# Fitting a helical minibinder to an IraD/Gp25-like domain

The surface covered by this binder had two main parts: a loop rich in phenylalanine, proline and leucine, and a neighboring helix that displayed a phenylalanine among arginines. It belonged to an IraD/Gp25-like domain-containing protein from Oscillospiraceae, and the binder was an 84-residue helical miniprotein. All structures and binding outcomes described here were computed, and none was measured in an assay.

Target sequence: MELKLRSGDYVPDGVGGLLRVEGREALLQRALFRLTARRGVFPFLPELGSRLWQLGKVPPAQRQAAAAQYAAEALEGEALAVESAELGPGAEGAMALTVNCVWQGEPLPVTVEIV

Starting binder: GKSLGERLLEKAEKSDDFIDKLLYAMYILAQKGELDEEHLEKARNFAISYLRDKYPDEKEAKRQVKEFEDLLEEIMRTVAEEQQ

In the starting model, binder helices 1 and 2 lay against target loop residues F42, P43, F44, L45 and L48. Binder helix 3 met the target helix at A26, R30, F33 and R34. In each round a script applied one or two mutations to the current lead, meaning the best design up to that point. Mutations always refer to the binder.

## Helix 2 and the target loop

Round 1 tested K21S/A25W. Binder K21 had rested against target F44 and L45, and binder A25 against target F42. In this variant, predicted recognition of the target was poorer, and the starting design was kept. No reliable binding arrangement emerged. Serine may have been too short to cover the loop as the lysine's hydrocarbon stem had, or tryptophan may have crowded it.

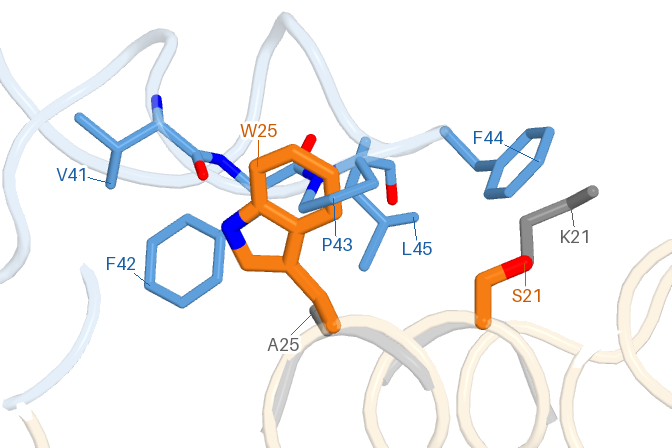
K21S/A25W is overlaid on the earlier pose beside target V41 through L45, with old side chains gray, new ones orange and target residues blue. In every panel, a dashed line is a polar contact in that particular model; the description keeps to bonds found in a majority of the models.

Round 2 modeled I28Y, replacing an isoleucine that had touched target P43. The mutation appeared to leave binding about where it was, and it was not adopted. The binder sat differently, with its tyrosine against target R30, F33, R34 and L48 and hydrogen-bonded to target R34 and E78. These contacts belonged to another pose, so they probably replaced existing interactions instead of adding to them.

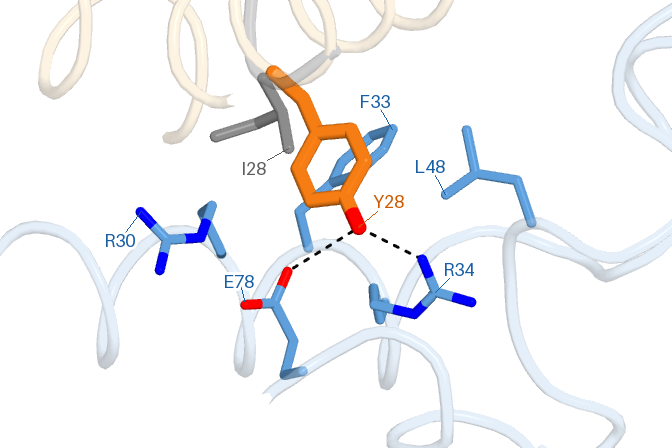
I28Y is shown with target R30, F33, R34, L48 and E78, the old binder superimposed on the new pose.

Round 3 combined A25V/F46W. Binder A25 had met target F42, while binder F46, on helix 3, had nestled among target R30, F33 and R34. For this variant, modeled binding deteriorated, so the starting design remained the current lead. The complex could not be placed with confidence. Both mutations added bulk, and valine also branches close to the backbone, so a poor fit at either site was plausible.

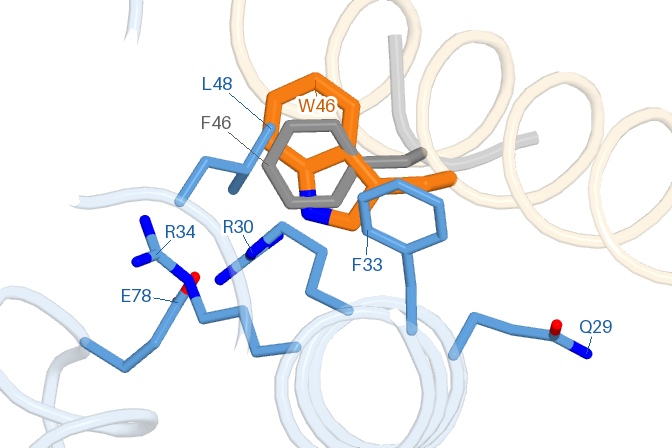
F46W is shown among target Q29, R30, F33, R34, L48 and E78.

Round 4 introduced A25D alone, changing the methyl group that had touched target F42. In silico, affinity improved greatly over the current lead, and the variant took its place. In a shifted pose, the aspartate lay against target F42, P43 and F44 and hydrogen-bonded to the backbone of target F44 and L45. Binder L22 also reached target F42, while binder Y24 lost target P43.

Even a loop with greasy side chains has a polar backbone, and a short carboxylate can accept hydrogen bonds from its exposed NH groups. That pairing probably helped in this version of the binder, although the repacking around it may also have contributed.

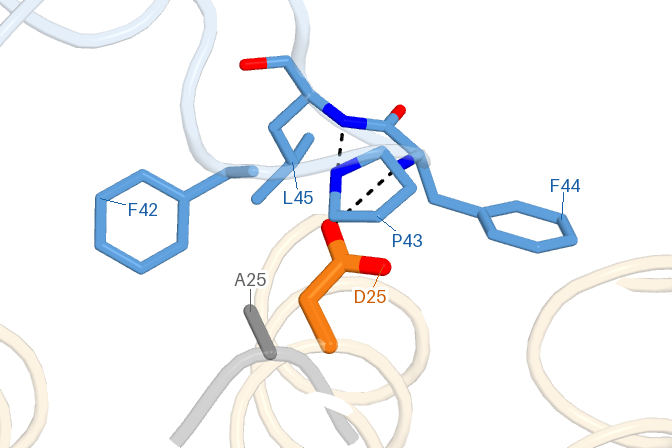
A25D is shown beside target F42, P43, F44 and L45.

Round 5 tried D25V/F46E. Binder D25 had engaged the target loop's backbone, and binder F46 had lain against target R30, F33 and R34. The predicted association was far weaker than in the current lead, and the pair was discarded. There was no dependable pose to inspect. Valine could not make the aspartate's hydrogen bonds, and glutamate removed a broad aromatic surface. Either loss could have mattered, and the nearby target arginines evidently did not compensate.

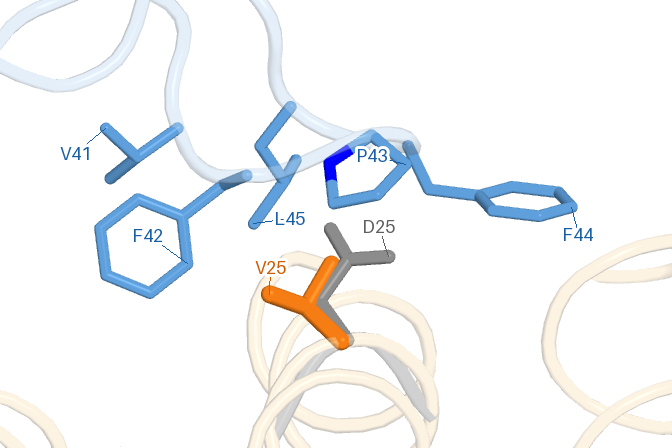
D25V is overlaid on the earlier pose next to target V41 through L45.

Round 6 paired D25Y/S49E. Binder D25 had bonded to the loop, while binder S49 had hydrogen-bonded to target R30 and the backbone of target A26. With these mutations, computed binding suffered severely, and the current lead stood. The model did not settle on a trustworthy complex. Both original side chains were short and approached the target's backbone closely, so their larger replacements may have lacked room.

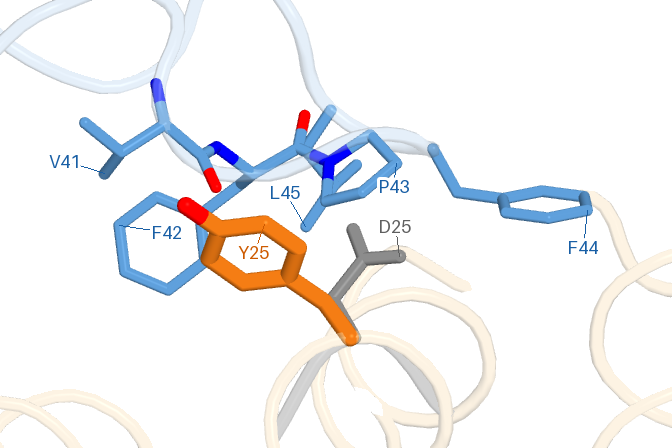
D25Y is placed on the earlier pose with target V41, F42, P43, F44 and L45.

## The target helix and the flanks of the loop

Round 7 made F18V/S49L. Binder F18 had covered target L45 and L48, and binder S49 had bonded to target A26 and R30. Recognition of the target was predicted to be poorer, and neither mutation was kept. The valine reached only target L45, while the leucine leaned on target A26 and Q29 without the serine's hydrogen bonds. Reduced packing, lost polar contacts or both could have explained the decline.

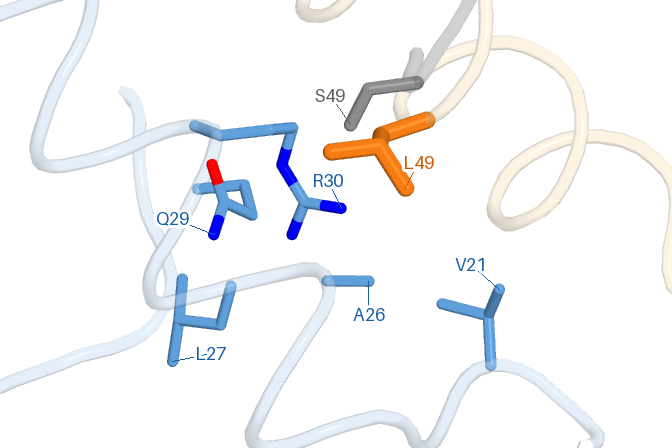
S49L is shown with target V21, A26, L27, Q29 and R30.

Round 8 modeled E13F on helix 1, where the glutamate had lain against target F44. The mutation appeared to impair binding badly and was dropped. No convincing pose was found, so contacts could not explain the result. Placing one aromatic ring near another did not guarantee a useful stack.

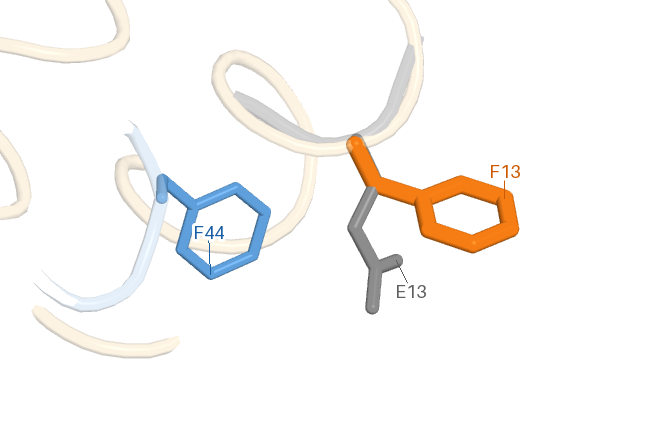
E13F is overlaid on the earlier pose beside target F44.

Round 9 tested L29F/Y50H. Binder L29 had touched target F42, and binder Y50 had rested on target R30. For this variant, binding probably deteriorated, according to the prediction, and the current lead was retained. The phenylalanine contacted target V41 as well as F42, but the histidine only grazed target R30. Reduced cover of that arginine may have been costly, although the phenylalanine could also have fitted less well than leucine.

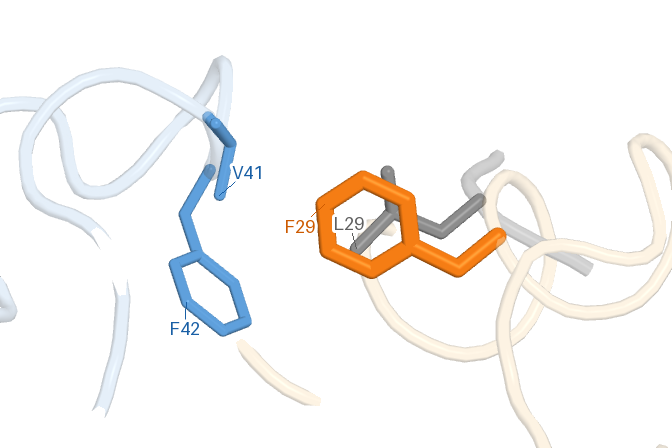
L29F is shown against target V41 and F42.

Round 10 introduced S49D, replacing the serine that had bonded to target A26 and R30. Computed affinity declined steeply relative to the current lead, and the mutation was rejected. The binder shifted, leaving the aspartate in only marginal contact with target Q29. Serine can donate a hydrogen bond to a backbone carbonyl, whereas a charged aspartate cannot. Glutamate and leucine cannot either, which suggested that this site suited a small hydroxyl despite the positive charge nearby.

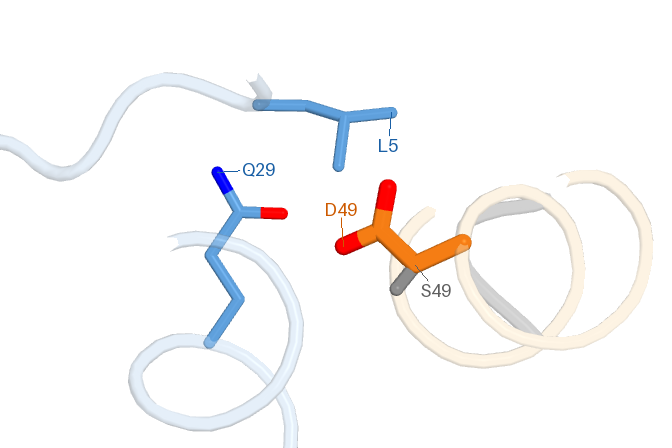
S49D is shown with target L5 and Q29, the old binder superimposed on the new pose.

Round 11 combined L22A/D25Y. Binder L22 had spanned target F42 and L45, one helical turn from binder D25 and its hydrogen bonds to the loop. The modeled interaction was much weaker than in the current lead, which stayed in place. No pose was reliable. Alanine might have left a hydrophobic gap, while tyrosine might have crowded the loop, as was also possible in round 6.

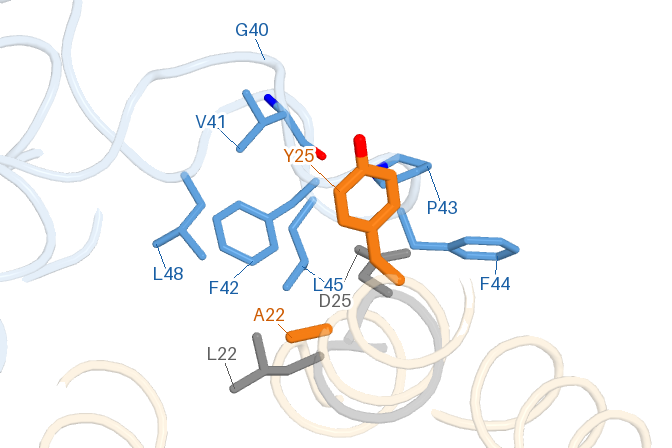
L22A/D25Y is overlaid on the earlier pose with target G40 through L45 and L48.

## Around target F44 and L45

Round 12 made Y24F/L35M. Binder Y24 had touched target F44, whereas L35, in a binder loop, had no persistent contact with the target. With this pair, predicted binding improved, and both mutations joined A25D in the current lead. The phenylalanine still met target F44, and the methionine still had no steady partner on the target, so the contacts did not explain the gain. Removing a hydroxyl beside a nonpolar ring or adjusting the binder's own packing might have helped.

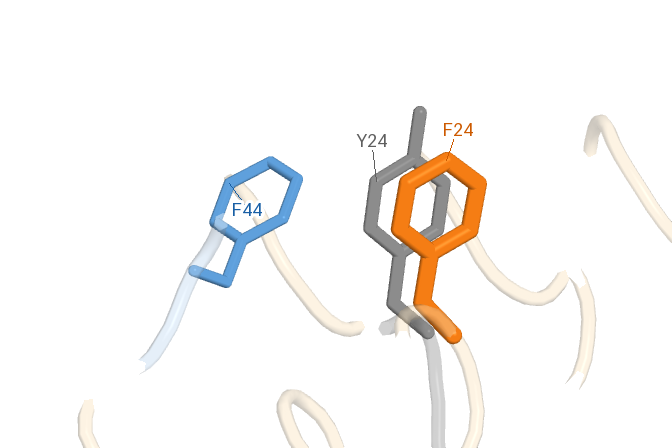
Y24F is shown next to target F44.

Round 13 tried E13W, changing the glutamate that lay along target F44. In this variant, modeled recognition was far poorer, and the mutation was set aside. Tryptophan also touched target F44, so no lost contact accounted for the drop. Together with E13F, the result suggested that a large, rigid ring suited this position less well than a flexible side chain whose charged tip could remain in water.

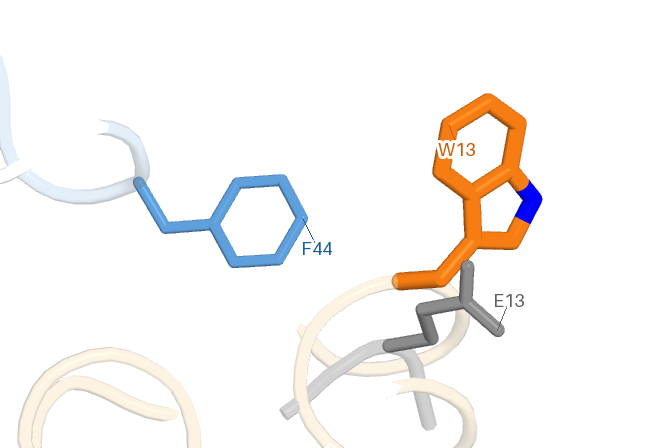
E13W is shown next to target F44.

Round 14 modeled F18Y/H39E. Binder F18 had contacted target L45 and L48, while binder H39 had made no lasting target contact. The pair appeared to enhance binding and was carried into the current lead. The tyrosine lay against target L45 alone, and the glutamate just brushed target F33, offering little explanation. Tyrosine may have suited a partly exposed site, or the added negative charge may have complemented the target helix's arginines. Neither mutation was tested separately.

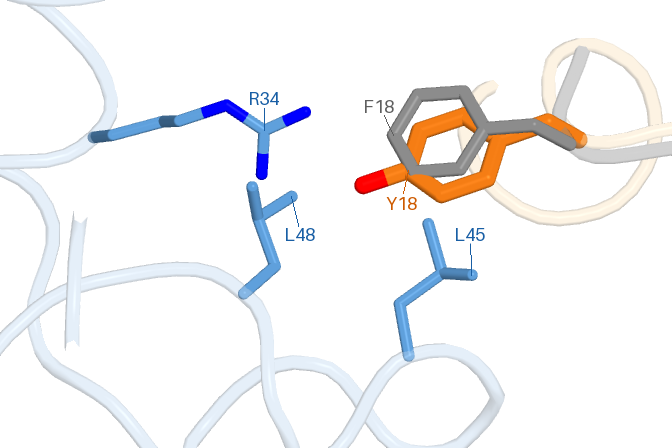
F18Y is shown with target R34, L45 and L48.

## Around target F42 and F33

Round 15 tested D25A/K42L. Binder D25 had bonded to the backbone of target F44 and L45, and binder K42 had lain against target F33. For this variant, predicted binding persisted essentially unchanged, and the current lead was kept. The alanine touched only target F42, and the leucine met target L5. Binder F24 gained target P43, while binder L22 lost target F42.

This qualified the lesson of round 4, because the aspartate's hydrogen bonds were dispensable here. The leucine, the rearranged packing or the mutations acquired since then may have compensated.

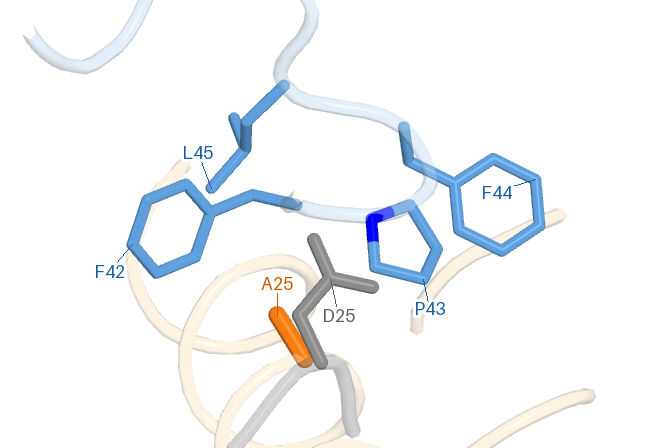
D25A is shown beside target F42, P43, F44 and L45.

Round 16 paired D25V/D53E. Binder D25 had held the loop backbone, and binder D53 had rested against target R30. In silico, affinity fell far below that of the current lead, and the pair was discarded. In a shifted pose, the valine touched target F42 and P43 without hydrogen bonding. The glutamate formed a salt bridge with target R30 but also approached the negatively charged target E78. Binder L22 lost target F42, and binder K42 lost target F33.

Since alanine had been tolerated at binder position 25, missing hydrogen bonds alone seemed an insufficient explanation. Valine's branched shape, charge repulsion at the glutamate or both were likelier causes.

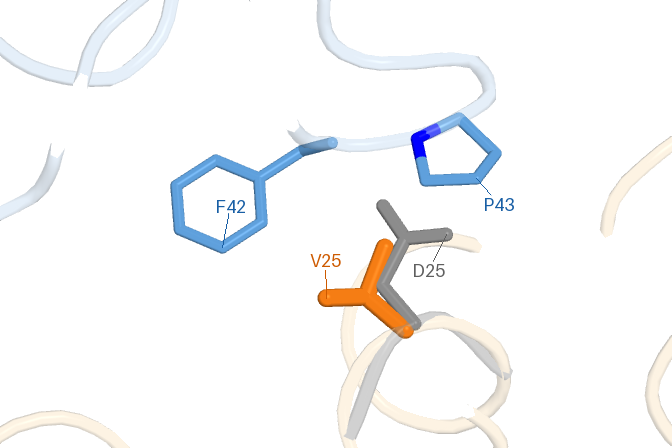
D25V is shown with target F42 and P43, the old binder superimposed on the new pose.

Round 17 introduced L22V, shortening the leucine that had bridged target F42 and L45. The hold on the target was predicted to be far weaker than in the current lead, so leucine stayed. The pose moved, and valine retained only target L45. Leucine's longer reach probably helped seat this design on the loop, and valine's lower preference for helices may have added to the cost.

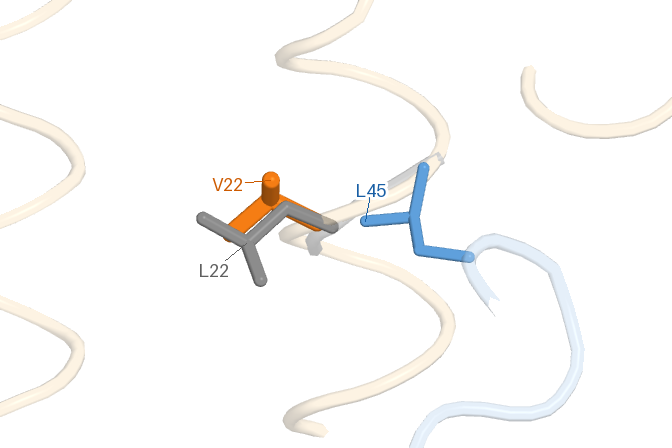
L22V is shown with target L45, the old binder superimposed on the new pose.

Round 18 combined Y18W/A43I. Binder Y18 had touched target L45, and binder A43 had sat against target F33. Here computed binding suffered heavily, and neither mutation was retained. The tryptophan still met target L45, and the isoleucine reached target F33 and F42, but binder S49 no longer lay snugly against target A26. Extra bulk at position 43 may have nudged helix 3 outward, though the tryptophan could have shared responsibility.

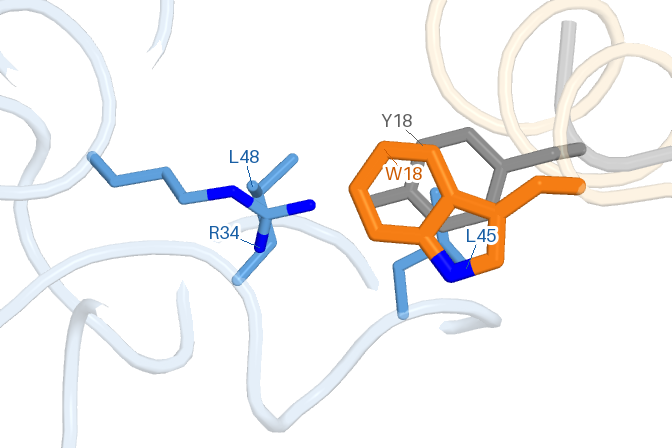
Y18W is shown with target R34, L45 and L48.

Round 19 tested K42L alone, replacing the lysine that had lain against target F33. In this variant, predicted recognition was intact but no better, and the current lead was unchanged. The leucine only skimmed target F33 and T36. Binder L29 gained target V41, while target R30 lost its contact with binder D53 and its hydrogen bond to the backbone of binder S49. These changes may have roughly balanced. The result also made it less likely that K42L had masked a large penalty from D25A in round 15.

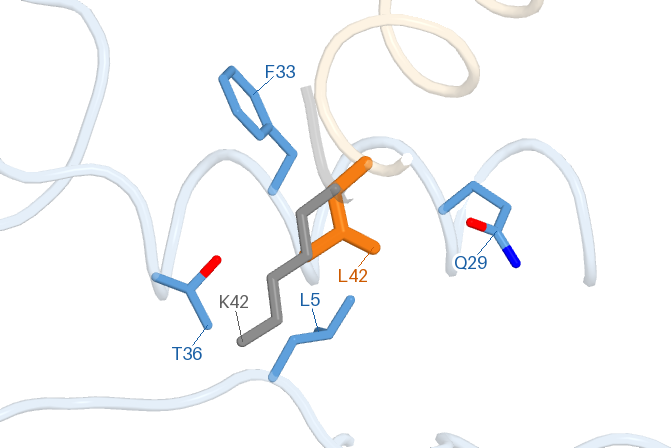
K42L is shown with target L5, Q29, F33 and T36.

## The interface as a whole

The best design was the one reached in round 14, carrying F18Y/Y24F/A25D/L35M/H39E. It was predicted to bind far better than the starting design, and its interface was modeled with confidence.

Final binder: GKSLGERLLEKAEKSDDYIDKLLFDMYILAQKGEMDEEELEKARNFAISYLRDKYPDEKEAKRQVKEFEDLLEEIMRTVAEEQQ

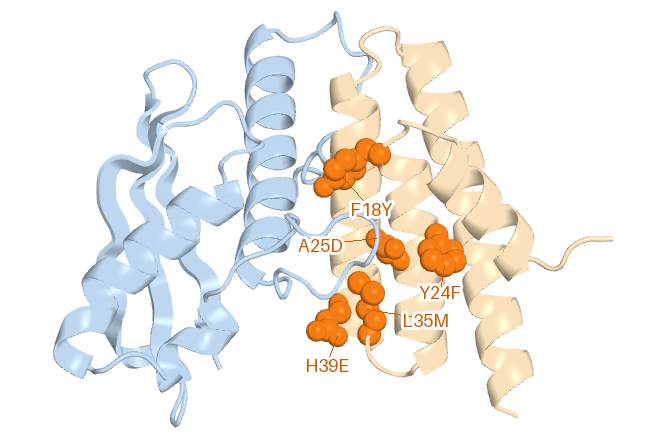
The whole final complex is shown with the target pale blue, the binder pale orange and the side chains that differ from the start as orange spheres.

At the target loop, the predictions favored a compact residue at binder position 25 surrounded by hydrophobic packing. Aspartate there reached the loop backbone and gave the only large gain, although alanine was tolerated in a later design. Every variant with valine, tyrosine or tryptophan there fared worse, always alongside a second mutation. Binder L22 spanned target F42 and L45 and was strongly preferred to valine. Binder L9, A12, E13, K21 and F24 surrounded target F44, with large aromatics disfavored at position 13. Binder L29 covered target F42, and tyrosine or phenylalanine at binder position 18 covered target L45.

At the target helix, the favored designs kept binder F46 against target R30, F33 and R34, a small alanine at binder position 43, and a hydrogen-bonding serine at position 49. Binder position 42 accepted lysine or leucine. Variants that placed new acidic side chains near target R30 fared much worse, though only S49D was tested alone. Overall, the predictions favored short polar groups where the target's backbone was within reach and closely fitted nonpolar groups around its phenylalanines, with no extra bulk where the two proteins already met.